The target is an AlpA family transcriptional regulator from Rhodanobacteraceae, possibly just one domain of it.

Target sequence: MTACTEATVGTPAHDRIVSFPELKKDWGIRFSRVHLARLEKAGRFPRRLCLGHGTVGWLTSELAQYLASHAAARSEVAV

Starting antibody Fv: VH: EVQLVESGGGLVQPGGSLRLSCAASGFSVGNYMISWVRQAPGKGLEWVASIVLYINRIDYADSVKGRFTISADTSKNTAYLQMNSLRAEDTAVYYCAREDRELEADDLWGQGTLVTVSS VL: DIQMTQSPSSLSASVGDRVTITCRASQDIYDDLAWYQQKPGKAPKLLIYSASSLYSGVPSRFSGSGSGTDFTLTISSLQPEDFATYYCQQGAAIPFTFGQGTKVEIK

Co-folded model of the target and the binder:
Amino acid sequence: MTACTEATVGTPAHDRIVSFPELKKDWGIRFSRVHLARLEKAGRFPRRLCLGHGTVGWLTSELAQYLASHAAARSEVAV
Amino acid sequence: EVQLVESGGGLVQPGGSLRLSCAASGFSVGNYMISWVRQAPGKGLEWVASIVLYINRIDYADSVKGRFTISADTSKNTAYLQMNSLRAEDTAVYYCAREDRELEADDLWGQGTLVTVSS
Amino acid sequence: DIQMTQSPSSLSASVGDRVTITCRASQDIYDDLAWYQQKPGKAPKLLIYSASSLYSGVPSRFSGSGSGTDFTLTISSLQPEDFATYYCQQGAAIPFTFGQGTKVEIK
């Protein structure tokens, strides 16, 4: 299990926490919990935040950057 | 042409500092994982640090944590490794490398820059 | 941390020989393993990614196999230009550890 990260100081005023069900529903990110954990361990997905009592989530600002980077990288297609 | 070029290596005394640069051409450093990997003379490869700007991730090897700082400047398309409190065991050739997003492996490497820490 | 153990540390072989290098991970890394070739004075070059996928431009005499903890790089017919040191690296978890390397010398 990937360890949770404490909420960072300086979270943007309009930032919010996205839950695992919301990743699929609102963001179209359909990774399994196991796959997300693997990506986080390998530094390839934003670190999750612990909200207490087993609740975890991701910052909207970081998910937006993640998706924007994928769109930008399409024009830089690897070999 | 796609390439990485390291610079900033040299001779430094123990306890000293150096900043290495990794200039990228042909792609944006902000869209890939950029890593520093070092190799002591006659020894194997050691991963040192990685930065993934688009997810705000920075990670370090335990051997350098607290002494080295990785960063990147998208306006100059360059990654940096600030090395402080240098020790003799930090003597190595330092490479920067780009991880391809699909392959999840370092498909592009610079030529390396030598750092010698000697009293 | 995941330790990567390569074997052998070095070998000497003739042109045309089949060469096998192994890499063992201290825990399951799935197929998150890459093989690199490094010639003296040069940066490493990617050969194999995802344990068994051949990187673009790499000769087909190179192949990789394995999953989980045990991995193999094979050179089916050794050529003079294959004199180099070979490294495995796991990409499953930070820190991204390398094997200690295998030096291949041509007789």

The site spans a helix and loop from Arg38 to Arg47, a helical stretch from Glu62 to Glu76, and the adjoining tail. Antibody residues are marked HC (heavy chain) or LC (light chain) and numbered sequentially along each chain; unmarked residues are the target's. Every structure and binding outcome here comes from computation rather than experiment. Each mutant is built from and compared with the working design, initially the starting antibody.

## Mutant 1

Does changing HC isoleucine 55 to valine, arginine 101 to lysine and glutamate 104 to tyrosine raise, lower or preserve binding?

Prediction: Raises it, and this becomes the working design. HC Tyr104 gives up a salt bridge to Arg44 but packs against both Arg44 and Leu39, suggesting that a broad ring suits this spot. HC Val55 keeps Phe45 and Pro46 while releasing Arg44 and Tyr66. HC Lys101 retains a hydrogen bond to Ser69 but loses one to His70. No substitution can be credited alone.

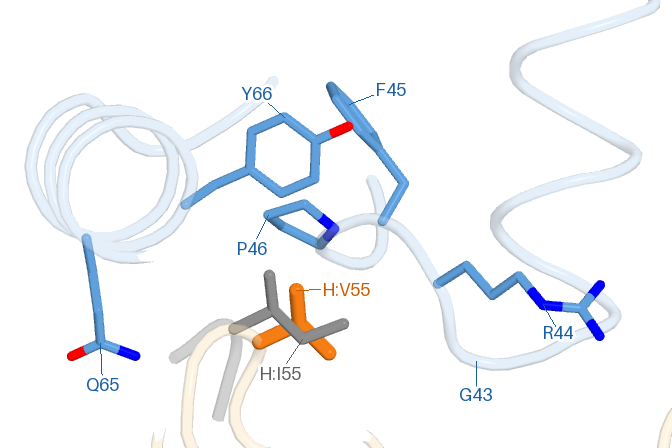
HC isoleucine 55 to valine near Phe45 and Pro46, with the old side chain gray, the new one orange and target residues blue. Throughout, dashed lines are the polar contacts of just the one model drawn; the text goes by what most predictions agree on, which may be fewer bonds.

## Mutant 2

Is the mutant with HC valine 55 to isoleucine, lysine 101 to histidine and tyrosine 104 to glutamine going to bind worse?

Prediction: Yes, far worse. HC Ile55 regains Arg44 and Tyr66, but HC His101 loses Ser69 and Ala73, and HC Gln104 loses Leu39. Backbone hydrogen bonds to Gln65 also disappear.

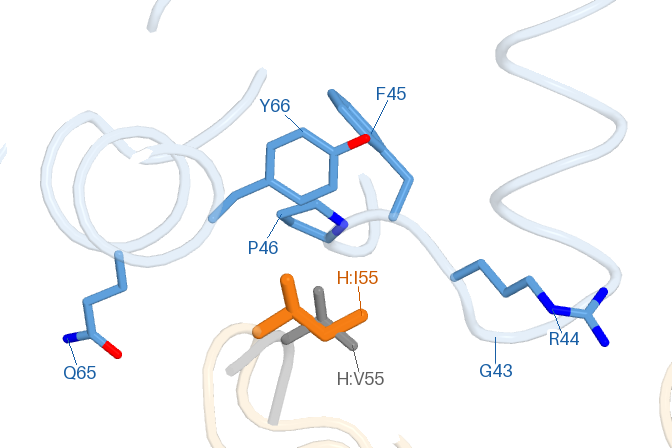
HC valine 55 to isoleucine beside Arg44, Phe45, Pro46 and Tyr66.

## Mutant 3

How do HC tyrosine 54 to valine, HC tyrosine 104 to phenylalanine and LC glycine 91 to alanine affect recognition?

Prediction: Recognition suffers greatly. HC Phe104 and LC Ala91 preserve the old contacts. HC Val54, however, loses Tyr66, His70 and a backbone hydrogen bond to Gln65, probably because it is too small to span this helix face.

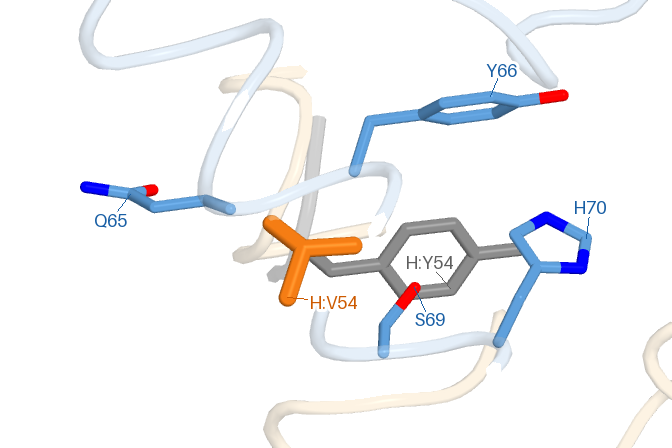
HC tyrosine 54 to valine near Gln65, Tyr66, Ser69 and His70.

## Mutant 4

Do HC glutamate 99 to serine and LC glycine 91 to lysine strengthen, weaken or preserve binding?

Prediction: They weaken it sharply. HC Ser99 reduces a salt bridge with Arg44 to a hydrogen bond. LC Lys91 loses its backbone bond to that arginine and brings positive charge close, which likely repels it.

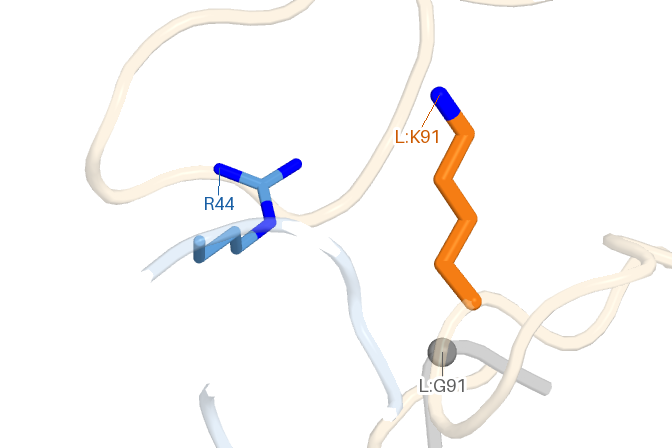
LC glycine 91 to lysine beside Arg44.

## Mutant 5

With HC phenylalanine 27 to aspartate, LC tyrosine 55 to phenylalanine and LC isoleucine 94 to valine, does binding worsen?

Prediction: Yes, greatly. HC Asp27 puts negative charge near Glu76. LC Phe55 lacks the hydroxyl that bonded to the Val79 backbone, and the shorter LC Val94 stops packing against Ala42. Each could contribute.

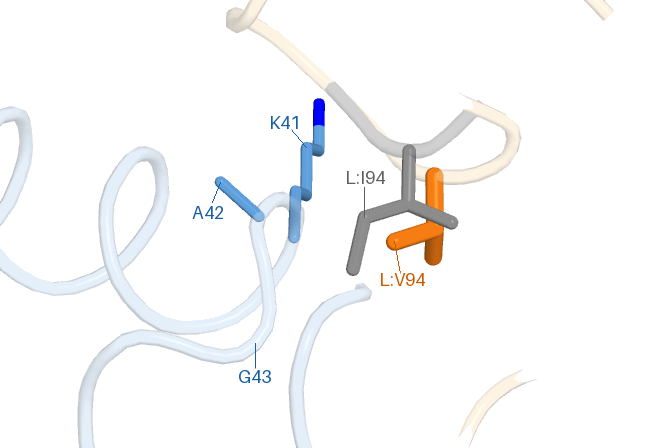
LC isoleucine 94 to valine near Lys41, Ala42 and Gly43.

## Mutant 6

What happens to recognition with HC serine 28 to asparagine, LC aspartate 31 to serine and LC isoleucine 94 to tryptophan?

Prediction: Recognition improves, making this the working design. LC Trp94 keeps the backbone bond to Lys41 and extends its packing from Ala42 to Gly43, whose lack of a side chain plausibly leaves room for the ring. HC Asn28 preserves a backbone bond to Glu76, and LC Ser31 gives up only a faint contact with Arg38.

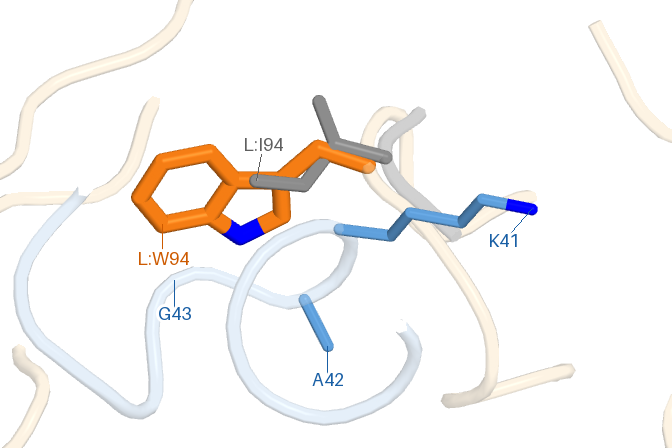
LC isoleucine 94 to tryptophan near Lys41, Ala42 and Gly43.

## Mutant 7

Do HC tyrosine 104 to phenylalanine, HC aspartate 107 to tyrosine and LC tyrosine 55 to arginine raise, lower or preserve binding?

Prediction: They lower it. HC Phe104 still covers Leu39 and Arg44, and the other two positions lose only glancing contacts with Val79. These small differences do not clearly explain the decline.

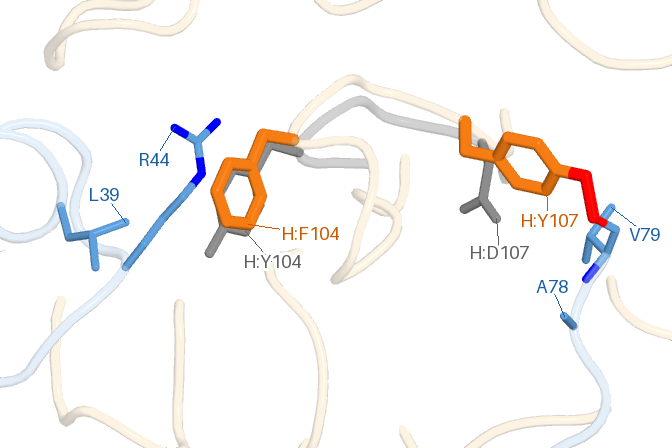
HC tyrosine 104 to phenylalanine and aspartate 107 to tyrosine, with Leu39, Arg44, Ala78 and Val79.

## Mutant 8

Will the mutant with HC arginine 98 to valine, LC tyrosine 30 to leucine and LC alanine 92 to glutamine bind worse?

Prediction: Yes, worse. LC Leu30 still packs against Arg38, although it lacks a ring that could stack with arginine. LC Gln92 remains peripheral, and HC Val98 loses light contact with the tail. The cause is uncertain.

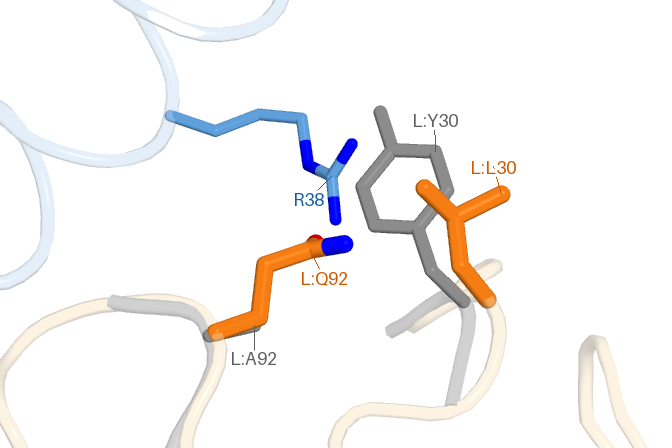
LC alanine 92 to glutamine and tyrosine 30 to leucine near Arg38.

## Mutant 9

How does recognition respond to HC tyrosine 54 to glutamine, LC tyrosine 30 to glutamine and LC alanine 92 to tyrosine?

Prediction: It suffers badly. HC Gln54 keeps Ser69 but loses Tyr66, and LC Gln30 only grazes Arg38. LC Tyr92 now packs against Arg38, apparently too little to offset losing two aromatic rings.

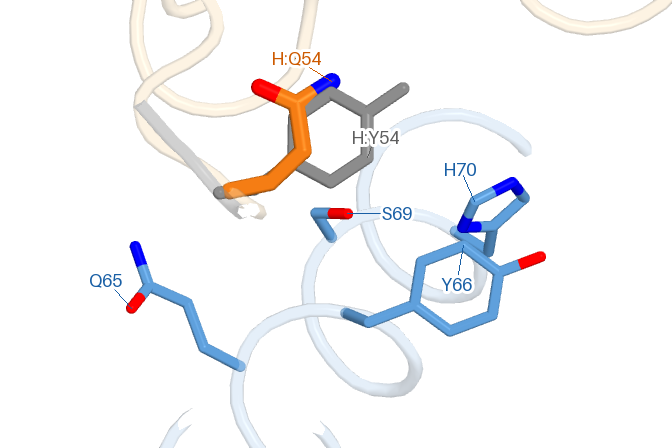
HC tyrosine 54 to glutamine near Gln65, Tyr66, Ser69 and His70.

## Mutant 10

Is binding raised, lowered or preserved by HC methionine 33 to arginine, HC tyrosine 104 to leucine and LC tryptophan 94 to isoleucine?

Prediction: Lowered. HC Arg33 hydrogen-bonds to the Ala42 and Gly43 backbone but brings positive charge near Arg44. HC Leu104 loses Leu39 and LC Ile94 loses Gly43, consistent with larger rings fitting better at both positions.

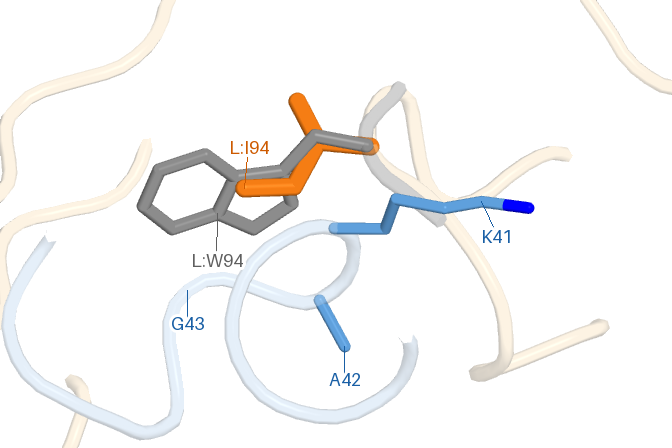
LC tryptophan 94 to isoleucine near Lys41, Ala42 and Gly43.

## Mutant 11

Does the mutant with HC glutamate 99 to aspartate, lysine 101 to tyrosine and tyrosine 104 to leucine bind worse?

Prediction: Yes, much worse. HC Asp99 keeps the Arg44 salt bridge, but the LC Gly91 bond to Arg44 disappears. HC Tyr101 trades the Ser69 hydrogen bond for one to the His70 backbone, and HC Leu104 again misses Leu39.

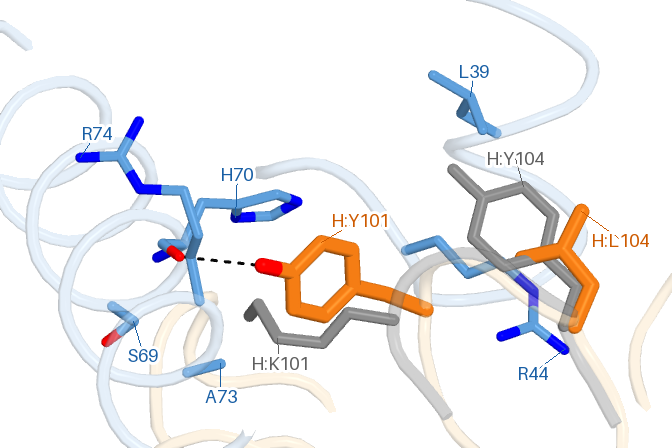
HC lysine 101 to tyrosine and tyrosine 104 to leucine, with Leu39, Arg44, Ser69, His70 and Ala73.

## Mutant 12

What do HC valine 52 to alanine and LC aspartate 32 to glycine do to recognition?

Prediction: Recognition improves, and this becomes the working design. LC Gly32 forfeits a salt bridge with Arg38, while HC Ala52, like the valine, only brushes Gly43. The gains appear elsewhere: HC Met33 packs against Gly43, HC Val55 against Arg44, and HC Asn56 hydrogen-bonds to Gln65. Smaller side chains may let the loops settle closer.

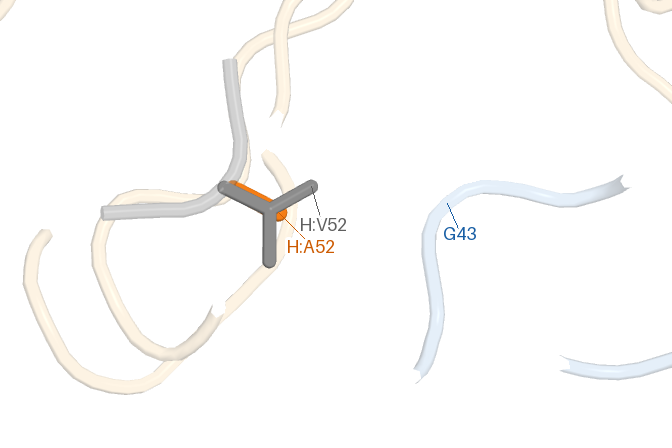
HC valine 52 to alanine beside Gly43.

## Mutant 13

Do HC tyrosine 32 to phenylalanine, valine 55 to histidine and glutamate 99 to aspartate raise, lower or preserve binding?

Prediction: They lower it sharply. HC Phe32 adds packing against Glu76, and HC Asp99 keeps its salt bridge. HC His55 bonds to the Gly43 backbone but loses Tyr66, while its neighbors lose their bonds to Gln65. The polar ring may displace this loop.

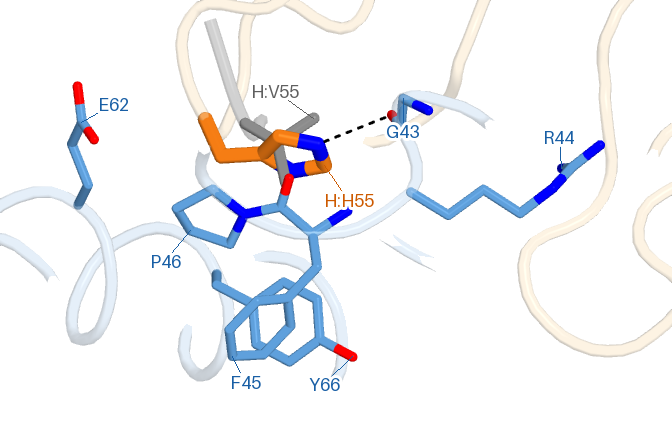
HC valine 55 to histidine near Gly43, Arg44, Phe45, Pro46 and Tyr66.

## Mutant 14

Is binding going to be worse with HC tyrosine 54 to valine, LC alanine 92 to histidine and LC alanine 93 to valine?

Prediction: Yes, far worse, with no reliable placement on the target, so new contacts are unknown. The substitutions remove the ring that lay against Tyr66 and Ser69 and add bulk near Lys41.

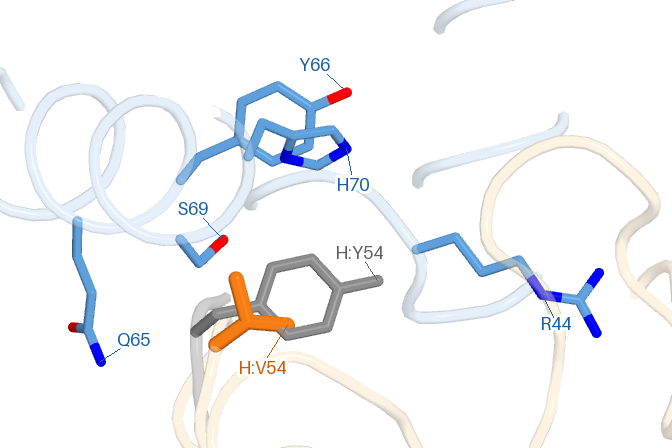
HC tyrosine 54 to valine, with Gln65, Tyr66, Ser69 and His70.

## Mutant 15

How is recognition affected by HC glutamate 99 to aspartate, LC glycine 91 to aspartate and LC phenylalanine 96 to isoleucine?

Prediction: It suffers severely, and the modelled complex is too uncertain to interpret. The original residues held Arg44 and Ala42. Extra negative charge near Arg44 may be no substitute for a close fit.

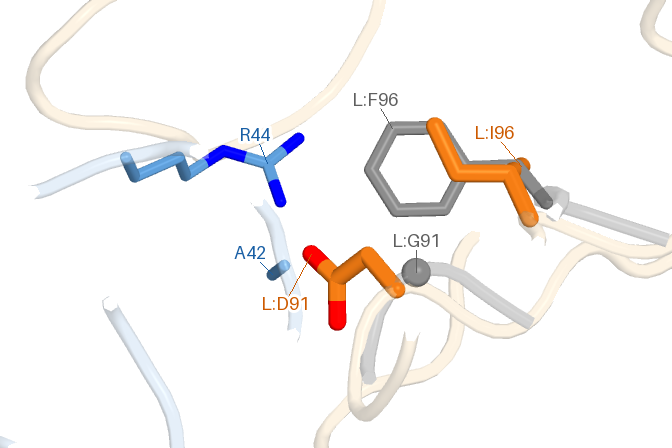
LC glycine 91 to aspartate and phenylalanine 96 to isoleucine near Ala42 and Arg44.

## Mutant 16

Do HC tyrosine 54 to aspartate, HC arginine 57 to serine and LC phenylalanine 96 to tyrosine strengthen, weaken or preserve binding?

Prediction: They weaken it greatly, leaving no dependable binding arrangement. The HC Tyr54 ring is gone, as is HC Arg57, which bonded to the Glu40 and Phe45 backbone despite the like charge of nearby Arg47. The effect of adding a hydroxyl near Ala42 cannot be separated.

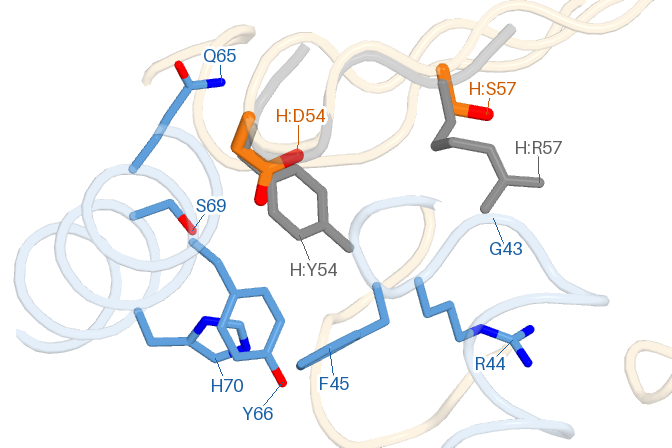
HC arginine 57 to serine and tyrosine 54 to aspartate laid onto the earlier design's pose, with Gly43, Phe45, Tyr66 and Ser69.

## The resulting design

Mutant 12 is the best overall, with a confidently modelled interface and far better predicted binding than the start. It carries HC Asn28, Ala52, Val55, Lys101 and Tyr104, plus LC Ser31, Gly32 and Trp94.

Final sequence: VH: EVQLVESGGGLVQPGGSLRLSCAASGFNVGNYMISWVRQAPGKGLEWVASIALYVNRIDYADSVKGRFTISADTSKNTAYLQMNSLRAEDTAVYYCAREDKELYADDLWGQGTLVTVSS VL: DIQMTQSPSSLSASVGDRVTITCRASQDIYSGLAWYQQKPGKAPKLLIYSASSLYSGVPSRFSGSGSGTDFTLTISSLQPEDFATYYCQQGAAWPFTFGQGTKVEIK

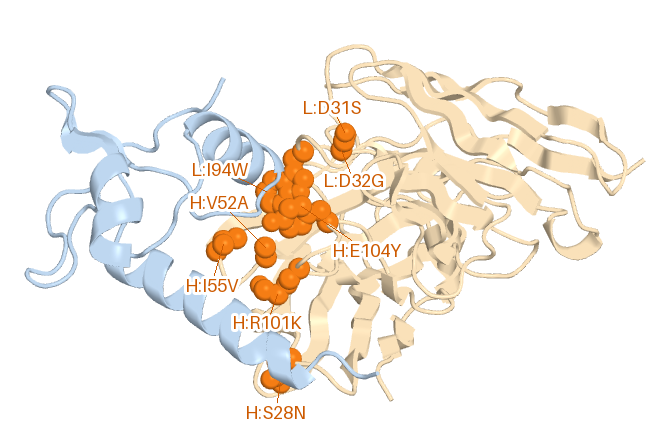
The final complex, with the target pale blue, the binder pale orange and side chains that differ from the start as orange spheres.

## What this target wants

Because substitutions come in groups, individual preferences are inferences. Around Arg44, the predictions favor glutamate at HC 99 for a salt bridge, tyrosine at HC 104 to reach Leu39 as well, and glycine at LC 91. The rest of that region suits tryptophan at LC 94, phenylalanine at LC 96, compact hydrophobic valine at HC 55 and backbone-bonding arginine at HC 57, with LC Tyr30 against Arg38.

Along the helix, they favor tyrosine at HC 54 against Tyr66, hydrogen bonds to Gln65, and lysine at HC 101 reaching Ser69. Small residues at HC 52 and LC 32 do well together, even at the cost of a salt bridge.

The predictions disfavor new positive charge beside Arg44, negative charge beside Glu76, shortening HC Glu99, and replacing the main aromatic contacts with smaller side chains.